# Substitutions in a minibinder against bacterial acylphosphatase

The starting design was a 90-residue minibinder modelled with its second strand paired along a strand of bacterial acylphosphatase. All structures and effects on binding here are computed estimates, presumably reasonable but never measured.

Target: MKHFNITITGKVQGVFFRKYTLEQAIQLGVKGFVRNEPNGNVYCEVEGEGLELQQFIEWCQKGSPMSDVAKVEIVEGVFRGFTHFTIQR

Starting design: EDIILDLSSETVRAILRLKNEPPPGIKQLFFKDLKGNRYLLVFDKNGNAKLFAFSSPYFIFLGDVVIDQEKVKTKKGISLRLRLPRRKRQ

Folding the sequences together gives this model.
């Protein structure tokens, strides 16, 4: 089990990004949260096994259909033990 | 051989920050150049980096890179030089 802090930059707000992120997290069985940031970024923390996390991150660089992802920064963090994946405000 | 990427200043700052900050672990940056080509940089805890090009649906390993100090501002962005040694430590 690993924990990643993910910052997604680009045309990523107002394009249902968080909704698609939640759907991907459920499909892959990863836990954590996703939120919009005031600066226009999407921020996510995600926990899971190596393969599922890699697949989740690969989806993040594609993004939702109407998005345009310019950068995805991923930094390993301390495991927190999330039990669900949620959209935060 | 050298790879020259024309990048936004925001992207250059992100690359240099990831290279220079003390690690909590492995760091990854997916990014586009100004022409829209996609790349992945993977940094270890010492700031050593591996560069991949994205050629859908694959990431193609380009090599271990040294991020050069030299930066050249242009009208469109910053050219960042990534040096690919032909044979790293062999």
């Amino acid at each position: 089990m690993k924990h990643f802090n993910i910052t997604i930059t680009g045309k990523v707000q107002g394009v249902f990004f968080r909704k698609y992120t939640l759907e991907q997290a459920i499909q892959l069985g990863v836990k954590g949260f996703v939120r919009n940031e005031p600066n226009g970024n999407v921020y996510c923390e995600v926990e899971g096994e190596g393969l599922e996390l890699q697949q989740f991150i690969e989806w993040c660089q594609k993004g939702s259909p109407m998005s345009d992802v310019a950068k995805v920064e991923i930094v390993e963090g301390v495991f927190r033990g999330f039990t669900h994946f949620t959209i935060q405000r | 051989e050298d790879i020259i990427l024309d990048l936004s200043s925001e992207t250059v700052r992100a690359i240099l920050r990831l290279k220079n900050e003390p690690p909590p672990g492995i760091k990854q940056l997916f990014f586009k150049d100004l022409k829209g080509n996609r790349y992945l940089l993977v940094f270890d805890k010492n700031g050593n980096a591996k560069l991949f090009a994205f050629s859908s649906p694959y990431f193609i390993f380009l090599g271990d890179v040294v991020i050069d100090q030299e930066k050249v501002k242009t009208k469109k962005g910053i050219s960042l030089r990534l040096r690919l040694p032909r044979r790293k430590r062999q």

Binder Gln28, Phe30 and Lys32 made backbone hydrogen bonds with target Ile74, Val72 and Ala70, respectively. From the binder's first helix, Glu10 and Arg17 formed salt bridges with target Lys71 and Glu73. Each candidate was built from and compared with the best design so far, called the parent.

## F31M+K32R

On the binder's pairing strand, Phe31 rested against target Lys71, while Lys32 formed a salt bridge with target Asp68 and hydrogen bonds to the backbone of target Val69 and Ala70. The variant's predicted affinity decreased. It could not be placed reliably on the target, and neither substitution can be blamed alone.

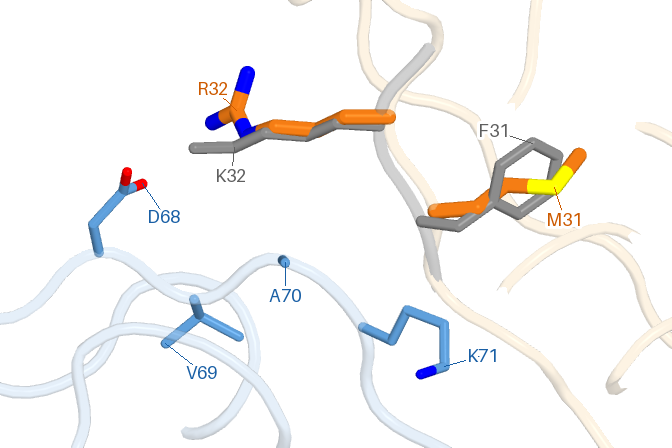
F31M+K32R laid onto the parent's pose near target Asp68 to Lys71, with old side chains gray, new ones orange and target residues blue. Throughout, dashed lines are the polar contacts of just the one model drawn; the discussion ignores those that don't recur across predictions.

## K32W

This candidate replaced only binder Lys32, the partner of target Asp68. According to the prediction, K32W made the binder worse at holding the target. Its placement was uncertain; the large indole ring may fit poorly at this end of the strand.

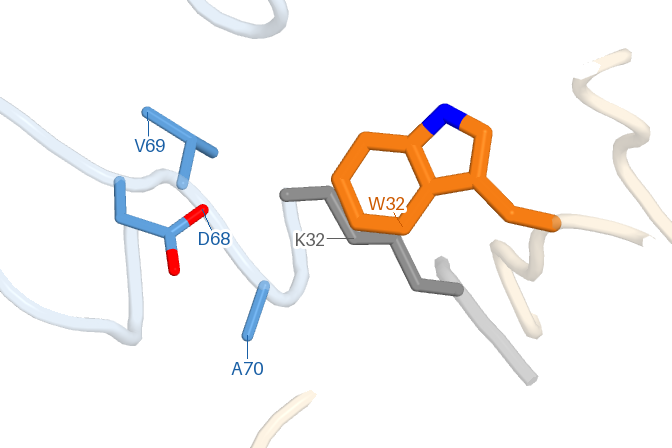
K32W laid onto the parent's pose, beside target Asp68, Val69 and Ala70.

## F30W+F59I

Binder Phe30 sat among target Ile57, Gln61, Val72 and Ile74, between a helix and a strand, while Phe59 on the binder's fifth strand had no lasting contact. In this variant, the modelled hold on the target was weaker. No dependable complex emerged. Tryptophan may be too large for the site, though its effect was not isolated.

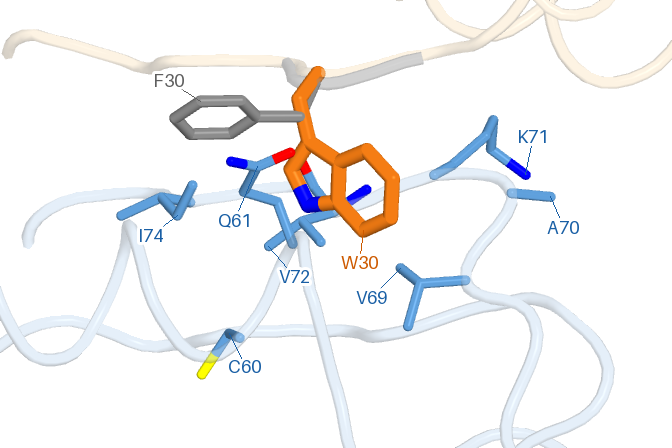
F30W laid onto the parent's pose, near target Gln61, Val72 and Ile74.

## P23S

Binder Pro23, in the loop before the pairing strand, made no consistent contact. The P23S variant was predicted to bind far more tightly and became the parent.

Ser23 hydrogen-bonded to target Glu73 through both backbone and side chain, which proline, lacking an amide hydrogen and a hydroxyl, cannot match. The binder shifted: its Ile26 met target Glu73, and its Lys27 reached target Ile74 and Glu76, while its Ala14, Arg17 and Leu18 lost their contacts. A more flexible loop with a small hydrogen-bonding residue probably helped.

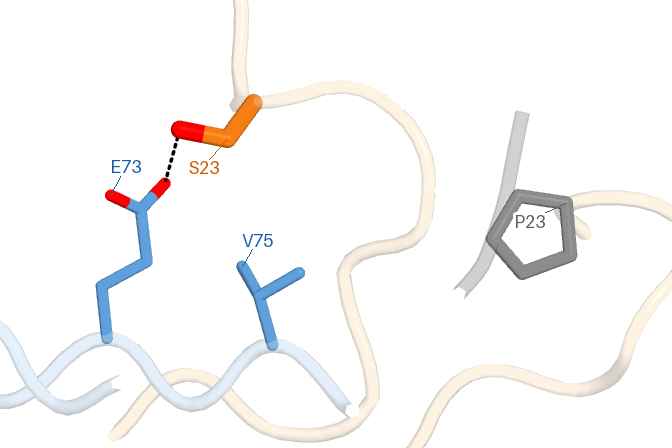
P23S near target Glu73 and Val75, with the old binder laid onto the new pose.

## F30Y

Binder Phe30 now lay against target Gln61, Lys71 and Val72. F30Y made essentially no difference to predicted binding, so the parent stayed. Tyrosine kept the backbone pairing, touched target Ile57, Gln61, Val72 and Ile74, and hydrogen-bonded to target Gln54. Binder Gln28 and Arg38 also gained hydrogen bonds. The cost of removing water from these polar groups may have offset the gains.

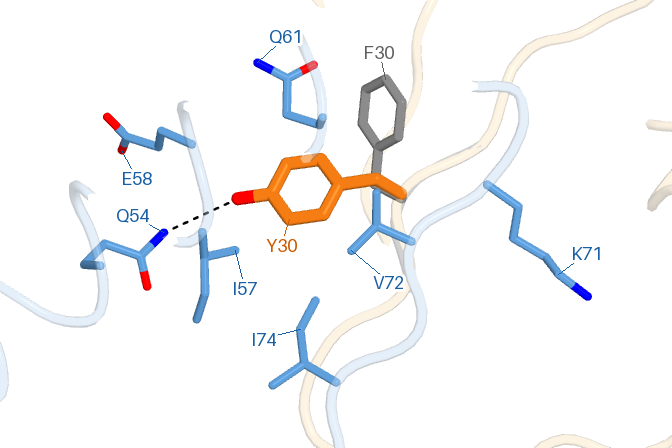
F30Y with target Gln54, Ile57, Gln61, Val72 and Ile74.

## L29Y

Leu29, on the binder's pairing strand, lay across target Lys71 and Glu73. The L29Y change badly hurt predicted binding. The binder had no well-defined position, perhaps because a rigid ring could not settle between those long side chains as leucine did.

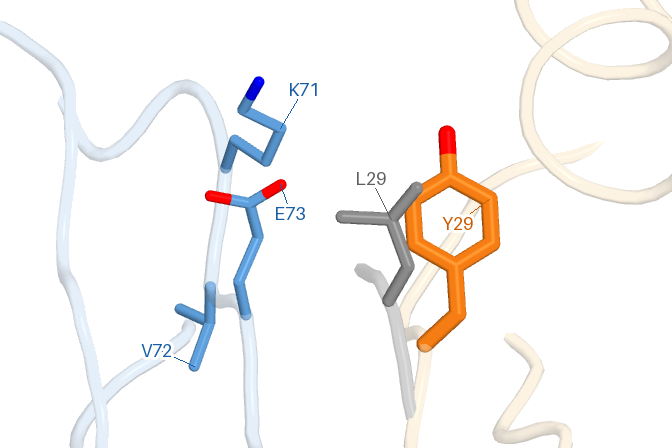
L29Y with target Lys71, Val72 and Glu73.

## F31W+K32F

Binder Phe31 only grazed target Ala70 and Lys71, and binder Lys32 still paired with target Asp68. The variant's computed affinity decreased sharply, leaving no trustworthy arrangement to inspect. Two bulkier neighbours may have crowded the strand pairing.

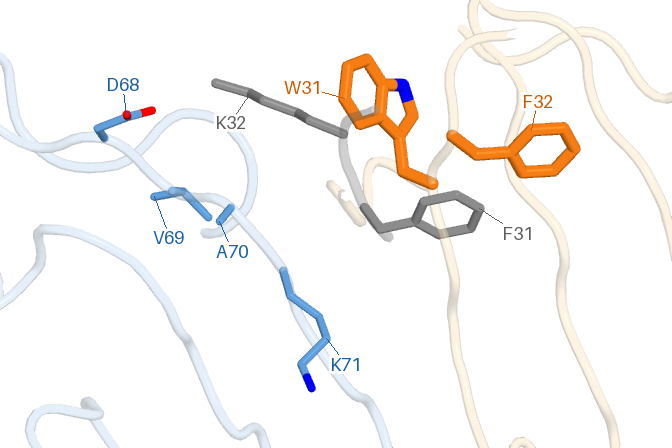
F31W+K32F laid onto the parent's pose, beside target Asp68 to Lys71.

## K27R+Q28R

Binder Lys27 and Gln28 both made backbone hydrogen bonds with target Ile74, and leaned on target Glu76 and Ile74, respectively. The prediction had K27R+Q28R making the binder much worse at holding the target. The new contacts were unresolved, but a charge beside hydrophobic target Ile74 is one plausible cause.

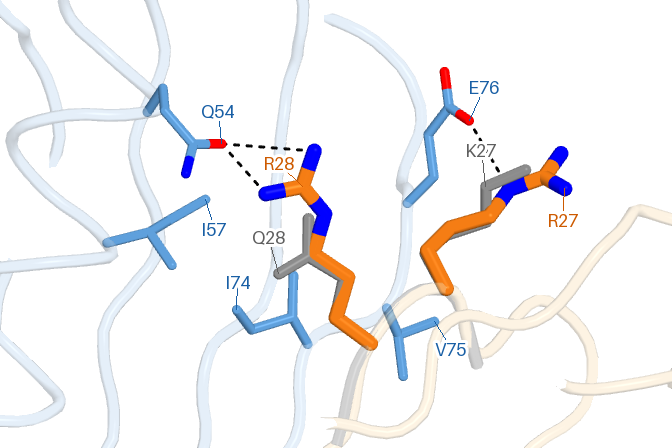
K27R+Q28R with target Ile57, Ile74, Val75 and Glu76.

## F30V

This substitution removed the binder's ring from beside target Gln61, Lys71 and Val72. In the F30V variant, the predicted hold was far weaker. No clear binding mode remained, suggesting that valine, although hydrophobic and well suited to strands, was too short to fill the site.

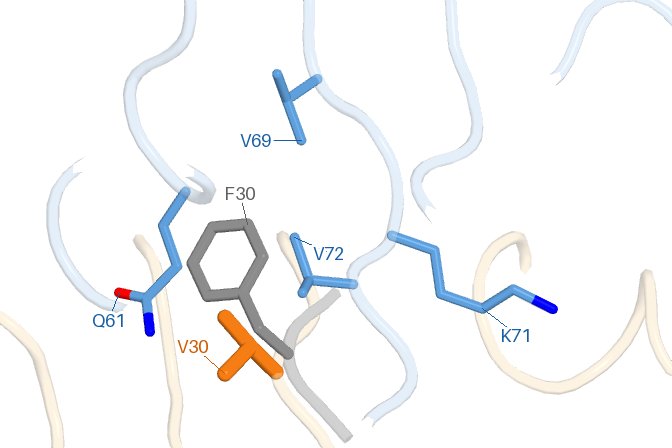
F30V with target Gln61, Val69, Lys71 and Val72.

## F54K

Phe54, on the binder's fourth strand, had no regular contact with the target. The F54K variant was computed to bind much more tightly and was carried forward with P23S.

Lys54 had no steady partner either, but the binder moved. Its Thr11 and Ala14 met target Lys71, and its Arg17 regained the salt bridge to target Glu73, while its Ser23, Ile26 and Lys27 gave up some contacts. The effect appears indirect, and the contacts do not explain why the shift occurred.

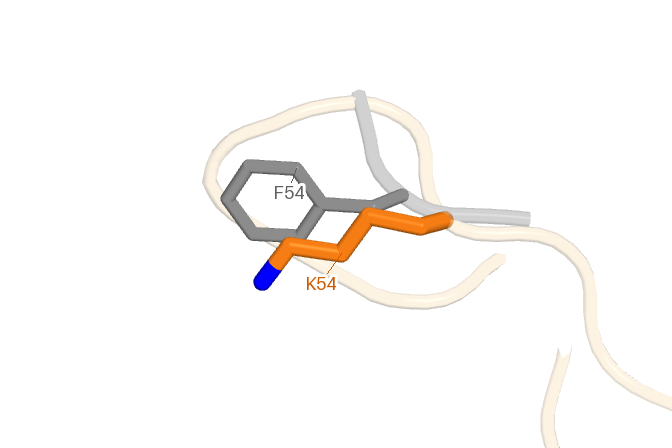
F54K, with no target residue close enough to be drawn.

## S23Y

In the new parent, binder Ser23 hydrogen-bonded to the backbone of target Glu76. S23Y was expected to impair binding severely. Tyrosine lay against that glutamate without the bond, and binder Thr11, Glu21 and Pro24 lost contacts. The loop probably needed a short side chain to bring a hydroxyl to the target's backbone.

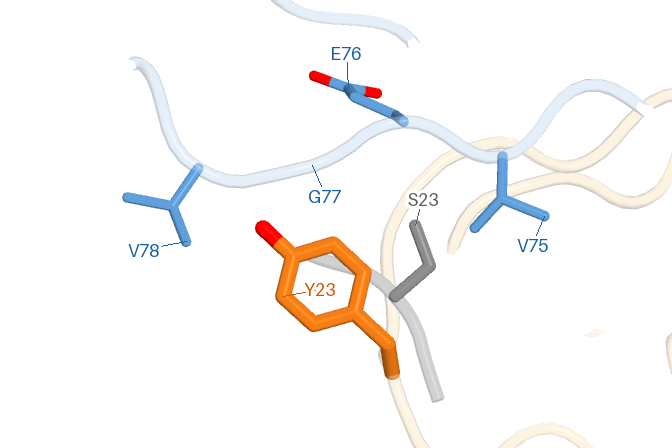
S23Y with target Val75 to Val78.

## P24T

Pro24, in the same binder loop, nestled against target Glu76 and Gly77. The P24T change hurt modelled binding. Threonine only brushed those residues, so proline's ring may have supplied both a close fit and a useful loop shape.

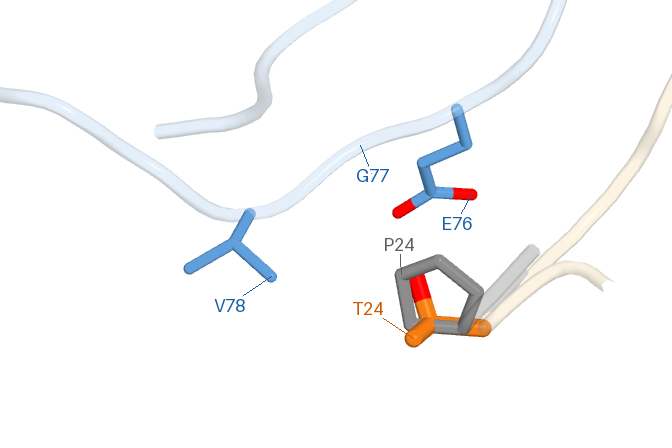
P24T with target Glu76, Gly77 and Val78.

## Q28L+K32V

Binder Gln28 lay against target Ile74, and binder Lys32 engaged target Asp68 and the backbone of target Val69. The variant's predicted affinity increased, and it became the parent.

Leu28 kept the backbone bond and offered target Ile74 a nonpolar partner. Val32 gave up the salt bridge and touched target Ala70, while binder Arg38 took over the bond to target Val69. Better hydrophobic matching and valine's preference for strands may both have contributed, but neither substitution was tested alone.

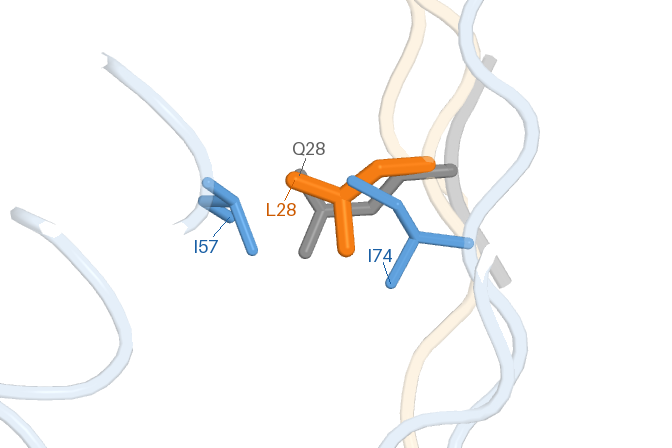
Q28L with target Ile57 and Ile74.

## K27V+L28K

Binder Lys27 rested on target Val75, and binder Leu28 on target Ile74. According to the prediction, this pair left the binder far worse at holding the target. It could not be positioned with confidence. As in K27R+Q28R, a positive charge faced a hydrophobic patch, though again the loss of binder Lys27 could also have mattered.

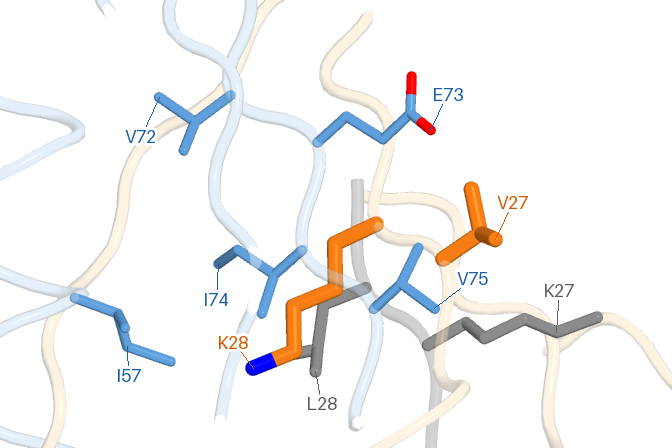
K27V+L28K laid onto the parent's pose, near target Ile57, Ile74 and Val75.

## G25D+F59T

Binder loop residue Gly25 lightly touched target Glu76, and binder Phe59 skimmed target Gln61. In this variant, the computed hold was much weaker. Asp25 put a negative charge against target Glu76, Thr59 had no stable contact, and binder Glu21, Ser23 and Pro24 lost interactions. Repulsion may have added to the cost of replacing glycine.

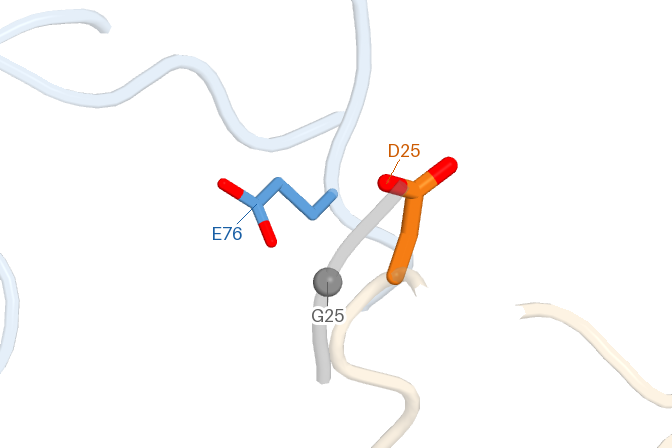
G25D with target Glu76.

## G25H

Here binder Gly25, at the edge of target Glu76, was replaced alone. The variant was predicted to bind far less tightly than the parent. Histidine pressed against that glutamate, and the same neighbouring loop residues lost contacts. Since this happened without an added negative charge, the loop probably depended on glycine's small size or backbone freedom.

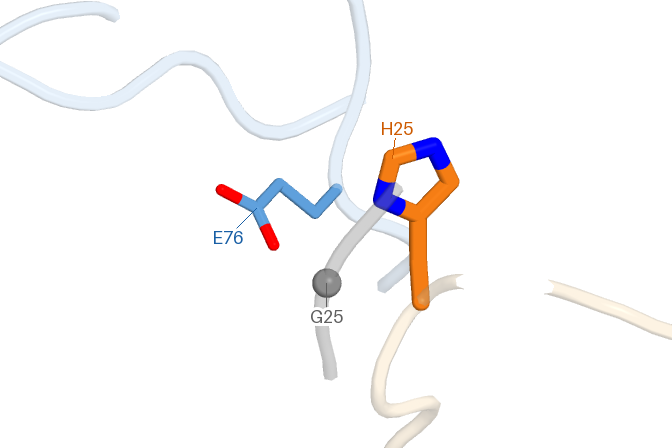
G25H with target Glu76.

## F30E

Binder Phe30 contacted target Gln61, Val72 and Ile74 in this parent. F30E greatly impaired predicted binding. No reliable placement was found, consistent with the cost of putting a carboxylate where a ring had covered a largely nonpolar surface.

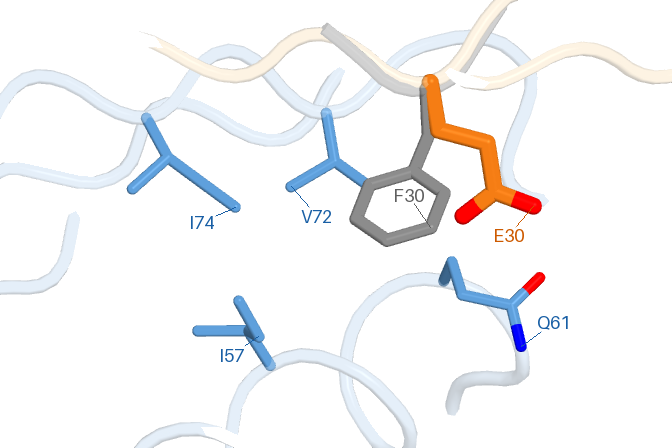
F30E laid onto the parent's pose, near target Ile57, Gln61, Val72 and Ile74.

## K27Y+F31Y

Binder Lys27 lay along target Val75, while binder Phe31 made only glancing contact with target Ala70 and Lys71. The change severely hurt computed binding. The complex was too uncertain to show why, or which tyrosine mattered.

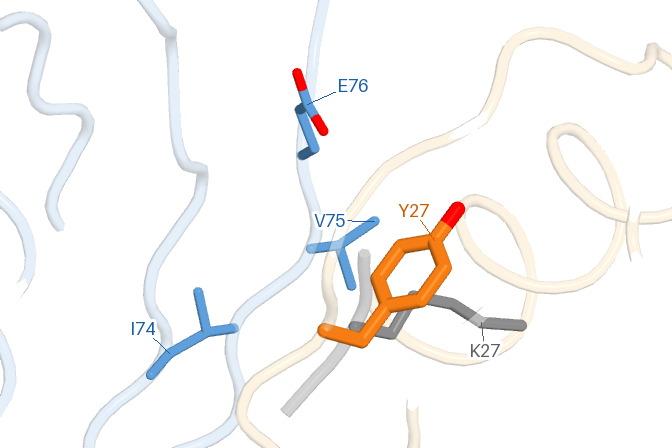
K27Y with target Ile74, Val75 and Glu76.

## The resulting design and what the target favors

The best design carried P23S+Q28L+K32V+F54K. It had a confidently modelled interface and was predicted to bind far better than the start.

Final design: EDIILDLSSETVRAILRLKNEPSPGIKLLFFVDLKGNRYLLVFDKNGNAKLFAKSSPYFIFLGDVVIDQEKVKTKKGISLRLRLPRRKRQ

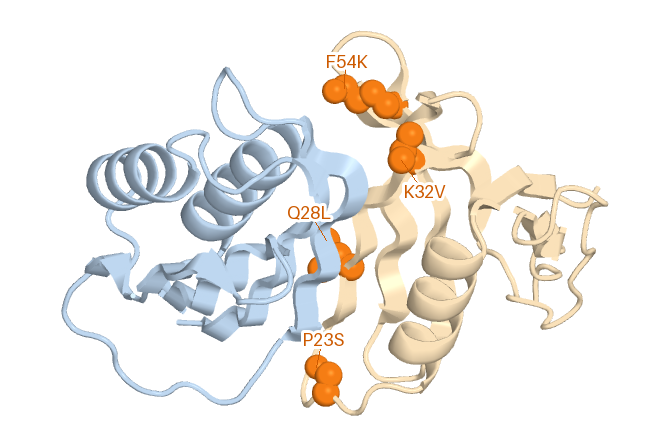
The final complex, with the target pale blue, the binder pale orange and side chains that differ from the start as orange spheres.

The predictions favored a binder strand paired with the target's backbone at Val72, Ile74 and Glu76. On that binder strand, they favored phenylalanine or tyrosine at position 30, leucine at 29, and nonpolar Leu28 and Val32 taken together; the salt bridge to target Asp68 was dispensable in that combination. In the preceding loop they favored small, polar Ser23 followed by Pro24 and Gly25. Binder Glu10 and Arg17 complemented the charges of target Lys71 and Glu73, and binder Lys54 helped without steady contact.

The predictions argued against a short or charged side chain at binder position 30, tyrosine at 23 or 29, a bulky aromatic at 32, and replacing Pro24 or Gly25. Positive charge at binder position 28 also looked unfavorable, although that evidence came only from paired substitutions.